Q: The target is a DUF4625 domain-containing protein from a Bacteroidota bacterium.

Target sequence: MHKLTLYIAGSVQLLLLLFTSSCQSDDMNFVYPVEPEILSVEVSPLQVQEFSDSLLFTISYRDGDGDIGWPEGDSLPLYIKDIRLPDADRFFISPQAPLGSQISIEGQLNVHLPNTFRLGTGSQEITRFEVWLTDRAGHQSNVVLTEEVVIYE

Starting binder: DREKKLRRRRRAFFKSFRKHMQENANNRAAAKSYEDYPPPSSDEDGKVYKPPPPDPLIYRTPRAFNAMFRAFMKQLKKQ

Co-folded model of the target and the binder:
């Protein structure tokens, strides 16, 4: 009798602990999830002459608690990686909402990447770019792969 | 002549690099903080704030440039 009663009481307390632990910070009324999301990336133009043309990346994003961007320029939270190269280019983003605010945001970033060039010997070459960002809490967004860009002589 | 083509492409690369470094420096100097954006509207809780897009920024780290430079020099040797 006592041993069975102790097991039942222990199981009920464990179940109650599981229920209470699920109600914490997830109850905040954010319109979007707190992890950042890239909704789309447009790269233009899709055909560029090497050394002459610049690429414009138009990045649409949302974030549930608005912690996109940093007040100081050494964090470089935006990544654009040419798939032909081993490293991403990194970019400064100013804070997109007042520091300390906790409000869902939706916005757009515009990035000029300077003239690109062919790495091979053909008269033209194709690349794509991977784009992602991090928020101030250390969350990484989804990675978006752009359309193909043709780099010609 | 092959060596003339290589010299022209190397010159074009370094001209492009200098232009990039100047544009990057200009963009960093012109970067705006959140204080230049309009405040969130006075709508109800649960609204979405839509900041204006910041001015376009360009900045490449020295590591990205070194990788690009190595890739370019490798291409030149193959031509």
């Amino acid at each position: 009798m006592h041993k069975l009663t102790l097991y039942i009481a222990g199981s009920v307390q464990l179940l109650l602990l599981l229920f209470t632990s699920s109600c914490q910070s997830d109850d905040m009324n954010f319109v979007y999830p707190v992890e950042p999301e890239i909704l789309s990336v447009e790269v233009s133009p899709l055909q560029v002459q090497e050394f002459s043309d610049s690429l414009l990346f138009t990045i649409s994003y949302r974030d549930g608690d608005g912690d996109i961007g940093w007040p100081e320029g050494d964090s470089l939270p935006l990544y654009i990686k040419d798939i032909r190269l081993p490293d991403a280019d990194r970019f400064f983003i100013s804070p997109q909402a007042p520091l300390g605010s906790q409000i869902s945001i939706e916005g757009q970033l515009n990035v000029h990447l300077p003239n690109t060039f062919r790495l091979g010997t053909g008269s033209q070459e194709i690349t794509r770019f991977e784009v992602w960002l991090t928020d101030r809490a250390g969350h990484q967004s989804n990675v978006v792969l752009t359309e193909e860009v043709v780099i010609y002589e | 002549d092959r060596e003339k083509k290589l010299r022209r492409r190397r010159r074009a690369f370094f001209k492009s690099f200098r232009k990039h470094m100047q544009e990057n420096a200009n963009n960093r100097a012109a970067a705006k903080s959140y204080e230049d954006y309009p405040p969130p509207s006075s709508d109800e809780d649960g609204k979405v704030y839509k900041p204006p897009p910041p001015d376009p920024l360009i900045y490449r780290t020295p590591r990205a440039f070194n990788a690009m430079f190595r890739a370019f020099m490798k291409q030149l040797k193959k031509q």

All structures and effects on binding here are computational predictions, not measurements.

The first step is F13->L/Y49->E. Binder F13, in the first helix, rests on target F51 and F117. Loop residue Y49 lies against target A97, I103 and I105, with backbone hydrogen bonds to S104 and E106. What is your verdict: a help, a hindrance, or neither?

A: A large predicted hindrance, so the starting binder stays. No reliable bound arrangement emerges. Shrinking one aromatic side chain and putting charge in place of another may weaken separate hydrophobic patches, though their effects cannot be separated.

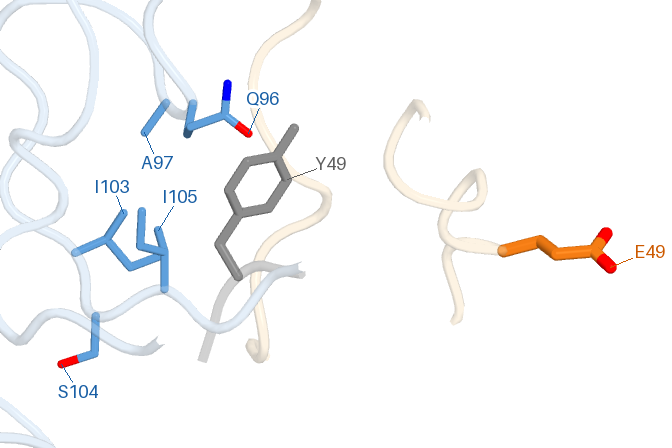
Y49->E overlaid on the earlier pose near target A97, I103 and I105, with the old side chain gray, the new one orange and target residues blue. The close-ups each come from a single predicted structure, whose polar contacts are dashed; the discussion ignores those that don't recur across predictions.

Q: Binder A67, in the second helix, just grazes target D87. Does A67->R leave binding intact?

A: Yes, predicted binding is essentially untouched, and the replacement is not kept. Arginine forms a salt bridge with D87, but solvent-exposed charge pairs often add little.

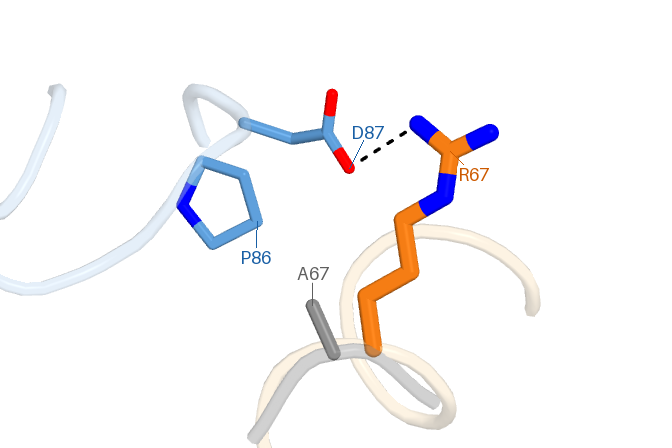
A67->R beside target P86 and D87.

Q: Binder R9, in the first helix, pairs with target E50 and sits near the like-charged R118. Q75, in the second helix, touches target L119. Does R9->Y/Q75->E raise, lower or preserve binding?

A: It lowers predicted binding, and the binder's placement becomes uncertain. Removing a positive charge and adding a negative one may both be unwelcome around E50.

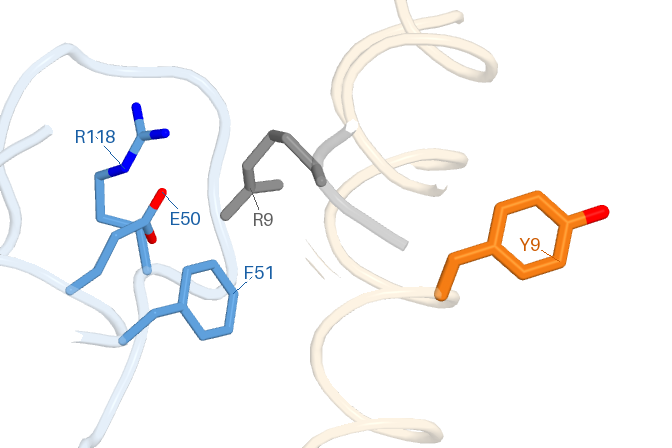
R9->Y overlaid on the earlier pose near target E50, F51 and R118.

Q: Binder Y59, in the loop, leans on target L76. Would Y59->L bind less well than the best design so far?

A: No, it is predicted to bind better and is carried forward. Leucine keeps the L76 contact and gains a backbone hydrogen bond to target R90, while binder R63 reaches target D87. The smaller hydrophobic side chain probably lets the loop settle closer to the target's strand.

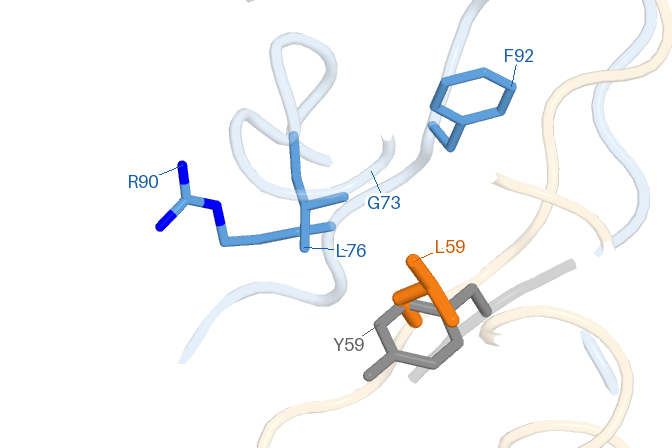
Y59->L among target G73, L76, R90 and F92.

Q: Binder R60, in the loop, forms a salt bridge with target D89, and A71, in the second helix, touches target L119. How does R60->L/A71->V stack up against the best design so far?

A: Behind it in the predictions. The binder shifts, bringing L60 against target P114 and V71 against L85 and P86. The salt bridge goes, as does the hydrogen bond from binder S16 to target N115. Either replacement could drive the shift.

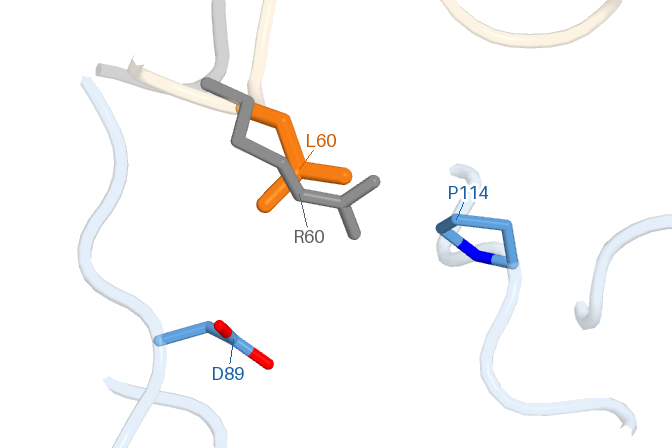
R60->L with target D89 and P114, the old binder overlaid on the new pose.

Q: Binder S33, in the first helix, has no lasting target contact, while M68, in the second, rests on target F117. Is S33->L/M68->A a help, a hindrance, or neither?

A: A predicted hindrance. L33 still finds no partner, and A68 only brushes target L85 and F117. Losing methionine's hydrophobic reach is a plausible cause, though the leucine may contribute indirectly.

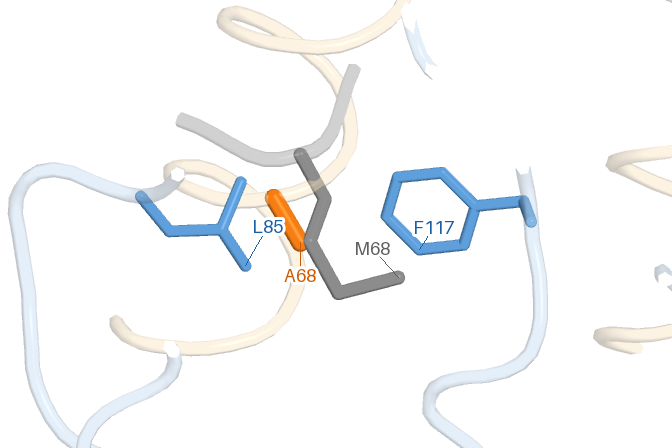
M68->A near target L85 and F117.

Q: Binder P51, in the loop, sits against target Q96, and A64, in the second helix, skims target D87, A88 and D89. Does P51->L/A64->Q leave binding intact?

A: No, it impairs predicted binding. L51 adds contact with target I105 and a backbone hydrogen bond to E106, and Q64 meets D89 and R90. However, binder Y49 loses target A97 and I105, so the leucine may be displacing a useful neighbor.

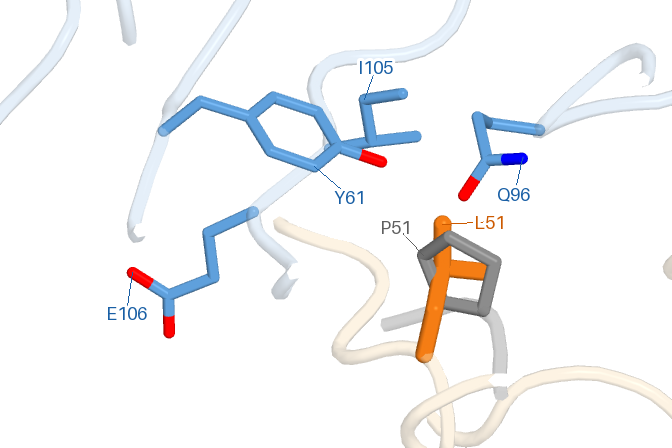
P51->L among target Y61, Q96, I105 and E106.

Q: Binder R9 now pairs with target E50, touches F51 and hydrogen-bonds to the R118 backbone. R63, in the second helix, pairs with target D87. Does R9->K/R63->K raise, lower or preserve binding?

A: It lowers it, by prediction. K9 keeps F51 but loses the salt bridge and hydrogen bond, and K63 makes no stable contact. Charge alone seems insufficient: arginine has more reach and more hydrogen-bond donors than lysine.

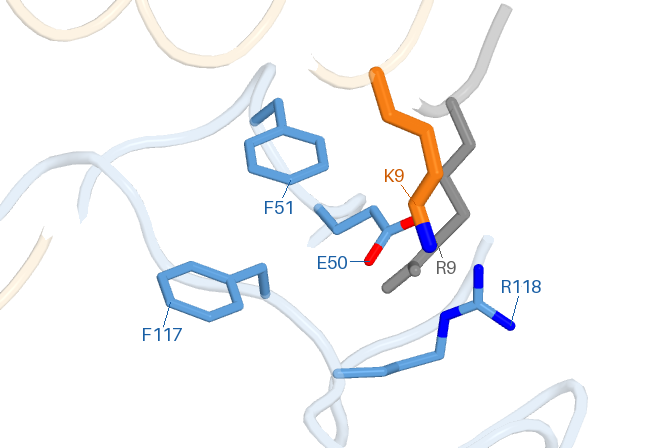
R9->K near target E50, F51, F117 and R118.

Q: With binder R9 still holding target E50, F51 and R118, would R9->E alone bind less well?

A: Yes, much less well in the model, which finds no convincing pose. Glutamate probably repels E50 and cannot donate a hydrogen bond to the R118 backbone, so this site appears to favor arginine.

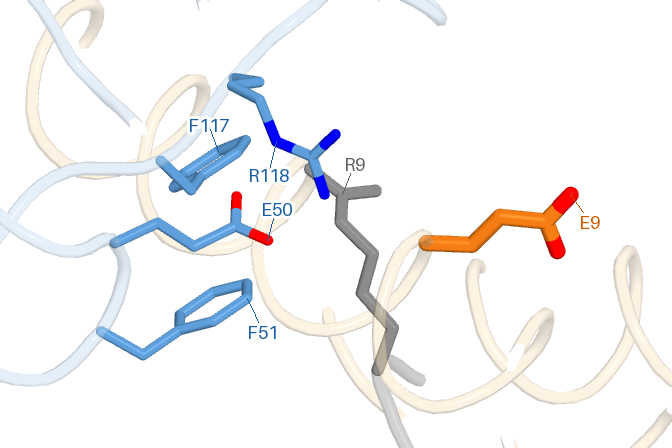
R9->E overlaid on the earlier pose near target E50, F51 and R118.

Q: Binder F13 lies on target F51 and F117, and loop residue P40 touches target I103. How does F13->E/P40->K compare with the best design so far?

A: It is predicted to fall far behind, with no dependable placement. Both replacements put charge against hydrophobic surface. Burying glutamate between phenylalanines looks especially costly, but that effect is not isolated.

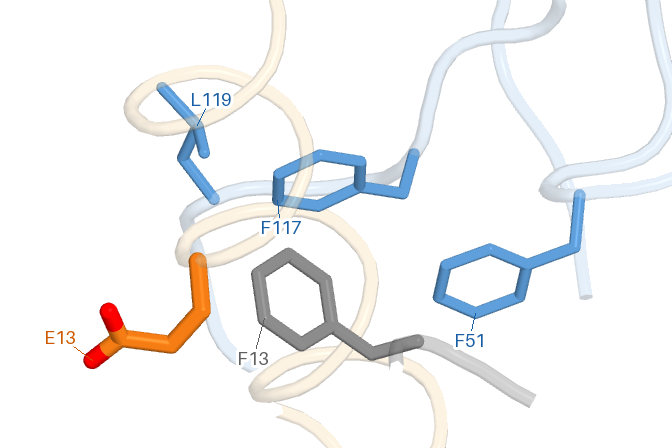
F13->E overlaid on the earlier pose near target F51, F117 and L119.

Q: Binder K32, in the first helix, has no regular partner on the target, and F72, in the second, contacts target F117. What is your verdict on K32->I/F72->A?

A: A large hindrance, as modelled. I32 scarcely reaches target S94, A72 loses contact, and the binder moves, separating its A12 from target F51 and its R9 from the R118 backbone. The F72 ring may brace the helices against this patch, although I32 could share the blame.

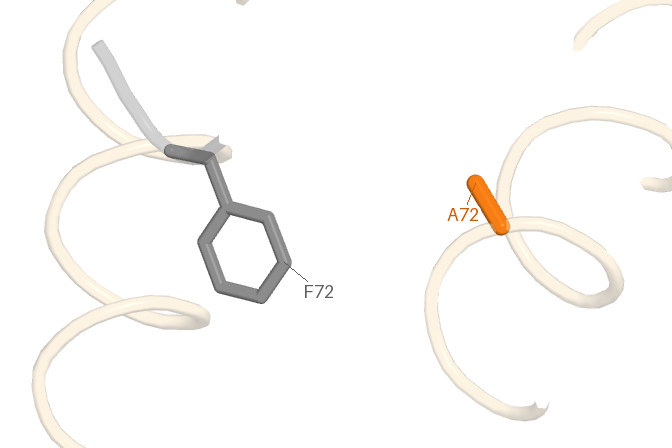
F72->A, with the old binder overlaid on the new pose and no target residue close enough to draw.

Q: Binder A12, in the first helix, sits against target F51. Does A12->Y leave binding intact?

A: No, predicted binding suffers. Tyrosine still touches F51, and contacts appear elsewhere, while binder Y37 leaves target P98. The contacts give no clear explanation; the ring may be too bulky for a snug position.

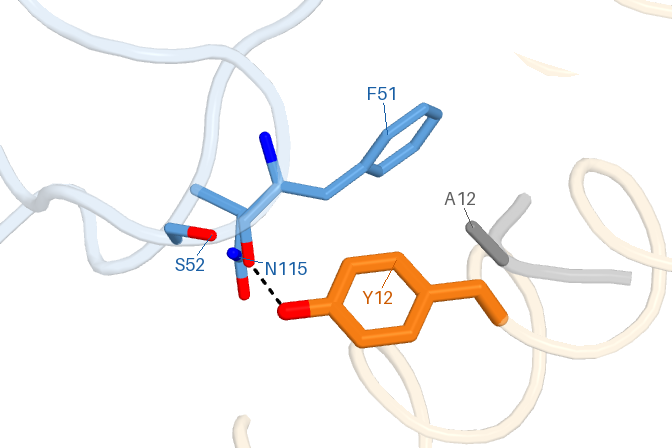
A12->Y beside target F51, S52 and N115.

Q: Binder P51 rests on target Q96. Does P51->A raise, lower or preserve binding?

A: It lowers predicted binding. Alanine keeps Q96 and, like leucine earlier, gains a backbone hydrogen bond to target E106. That both variants lose ground suggests proline's stiffening of the loop is worth more than this bond.

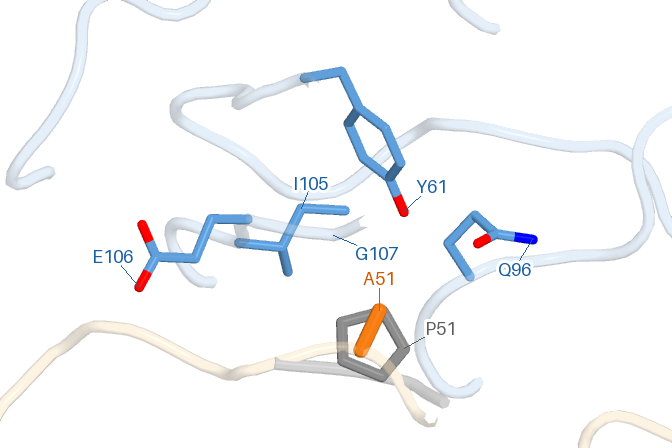
P51->A among target Q96, I105, E106 and G107.

Q: Binder P51 touches target Q96, and R60 pairs with target D89. Would P51->L/R60->Y bind less well than the best design so far?

A: Yes, the prediction is far poorer, and no trustworthy pose is found. A looser loop combined with a bulky ring at position 60 could be responsible, but their shares are unknown.

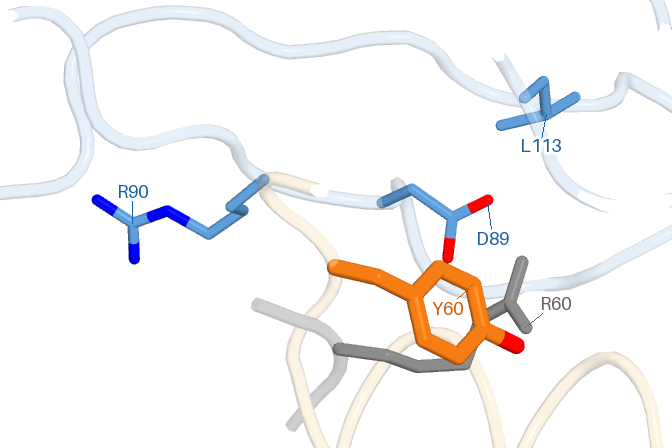
R60->Y overlaid on the earlier pose near target D89, R90 and L113.

Q: Binder L59 touches target L76 and makes a backbone hydrogen bond with R90, while the terminal Q79 brushes target T121. How does L59->V/Q79->N stack up?

A: Behind the best design so far, in the model. N79 remains marginal, and V59 keeps L76 but loses the hydrogen bond. Valine, shorter and branched near the backbone, may seat the loop less well than leucine.

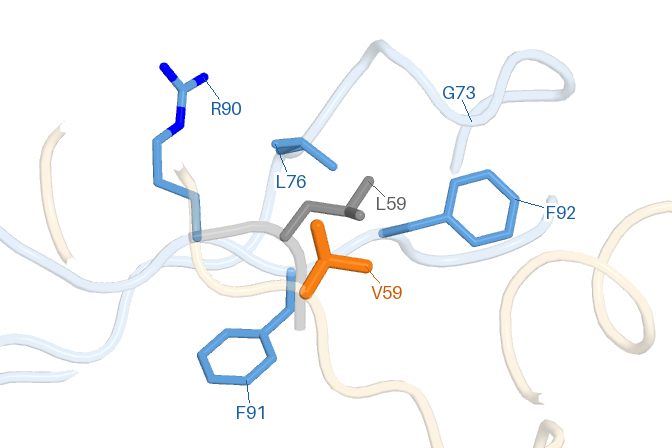
L59->V among target L76, R90, F91 and F92.

Q: Binder P54, in the loop, contacts target Q96 and L109. Q75 lies on target L119 and G120, hydrogen-bonding to the G120 backbone. Is P54->T/Q75->R a help, a hindrance, or neither?

A: A predicted help, and both replacements are kept. T54 hydrogen-bonds to Q96 and pairs its backbone with target Q108 and N110, probably aided by the amide hydrogen that proline lacks. R75 takes over target E50 and the R118 backbone from binder R9, which turns to target E153. Either replacement, or both, could supply the gain.

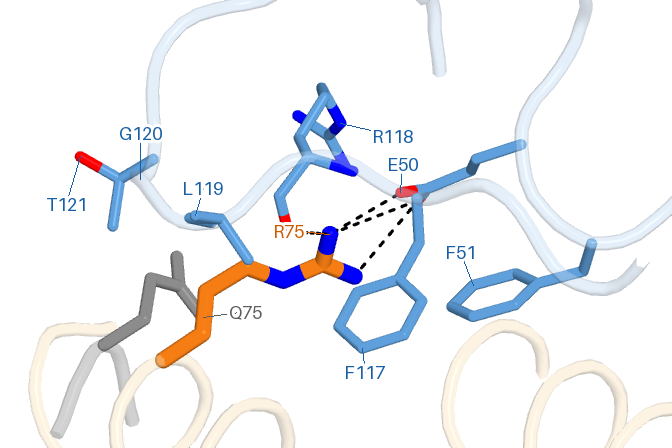
Q75->R near target E50, R118, L119 and G120.

Q: Binder M68 now touches target N115. Does M68->K leave binding intact?

A: No, it severely impairs predicted binding. Lysine forms a salt bridge with target D89 but also lies against L85 and F117, and binder A71 loses F117. The bridge probably cannot repay the cost of bringing charge into a hydrophobic patch.

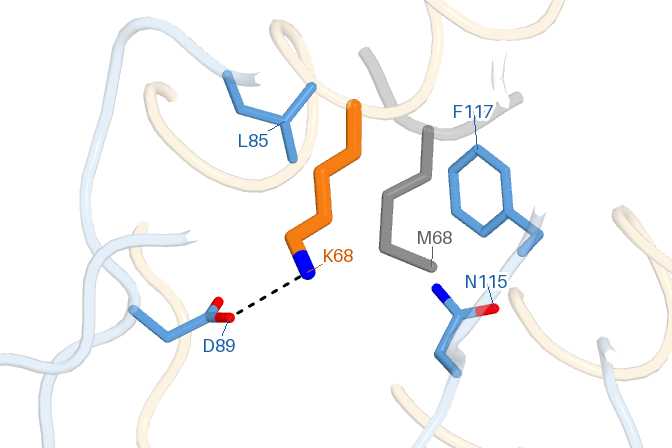
M68->K among target L85, D89, N115 and F117.

Q: Binder A31, in the first helix, touches target F92, and R60 still pairs with target D89. Does A31->V/R60->D raise, lower or preserve binding?

A: It raises predicted binding, and both are carried forward. V31 stays on F92, perhaps covering the ring more fully, while D60 only grazes target L76. Binder R9 regains target E50 and the R118 backbone, and binder K5 pairs with target E153. The bridge to D89 is dispensable here, though neither replacement can be credited alone.

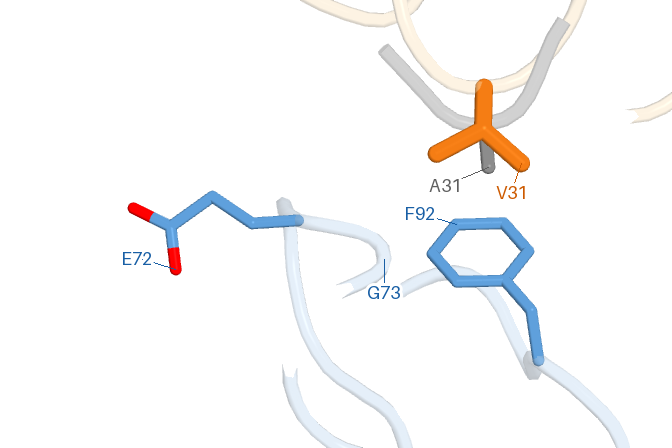
A31->V near target E72, G73 and F92.

Q: Binder D36, in the loop, has no persistent target contact, and M68 now rests on target F117 and L119. Would D36->P/M68->K bind less well than the best design so far?

A: Yes, it is expected to bind less well. P36 stays off the target, and K68 trades its hydrophobic contacts for a salt bridge to D89, which binder D60 also approaches with like charge. Together with the earlier lysine and alanine variants, this suggests position 68 needs a sizable nonpolar side chain.

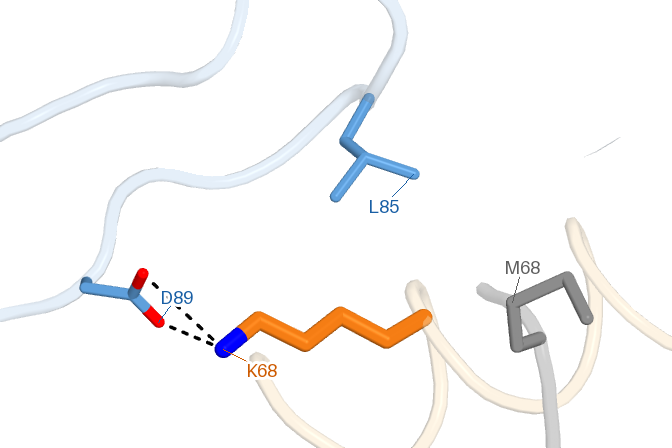
M68->K with target L85 and D89, the old binder overlaid on the new pose.

Q: Which design comes out best overall?

A: The one carrying A31->V/P54->T/Y59->L/R60->D/Q75->R. Its interface is confidently modelled, and its predicted binding is far better than the starting binder's.

Final sequence: DREKKLRRRRRAFFKSFRKHMQENANNRAAVKSYEDYPPPSSDEDGKVYKPPPTDPLILDTPRAFNAMFRAFMKRLKKQ

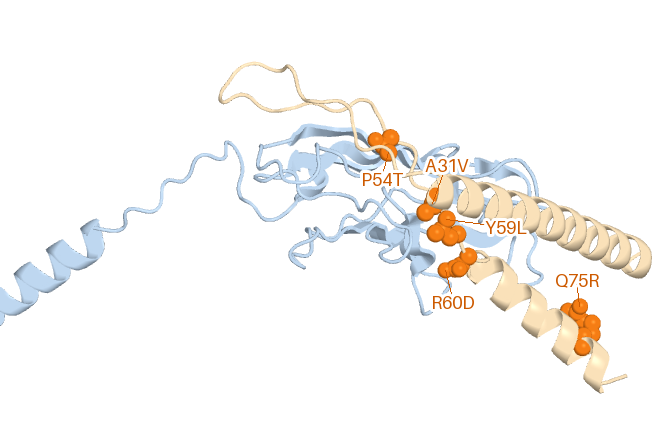
The final complex, with the target pale blue, the binder pale orange and the changed side chains as orange spheres.

Q: What does this target want from a binder?

A: The predictions favor hydrophobic cover for target F51, F117 and L119, with a small residue at binder position 12, phenylalanine at 13 and methionine at 68. F72 also seems worth keeping, perhaps as a brace. Beside that patch, they favor arginine at binder position 9 to engage target E50 and the R118 backbone.

They also favor a binder loop that pairs its backbone with the target's strands, with Y49 against target I103 and I105, proline at 51, threonine at 54 and leucine on target L76 at 59. Binder V31, on target F92, and R75 belong to the best combination, but like T54 and D60 they arrive in paired replacements, so their individual worth is uncertain.

The predictions disfavor charge on the hydrophobic patches, glutamate at binder position 9, bulk at 12 and replacing P51. Added salt bridges to target D87 or D89 bring no predicted gain, least of all when they cost hydrophobic packing.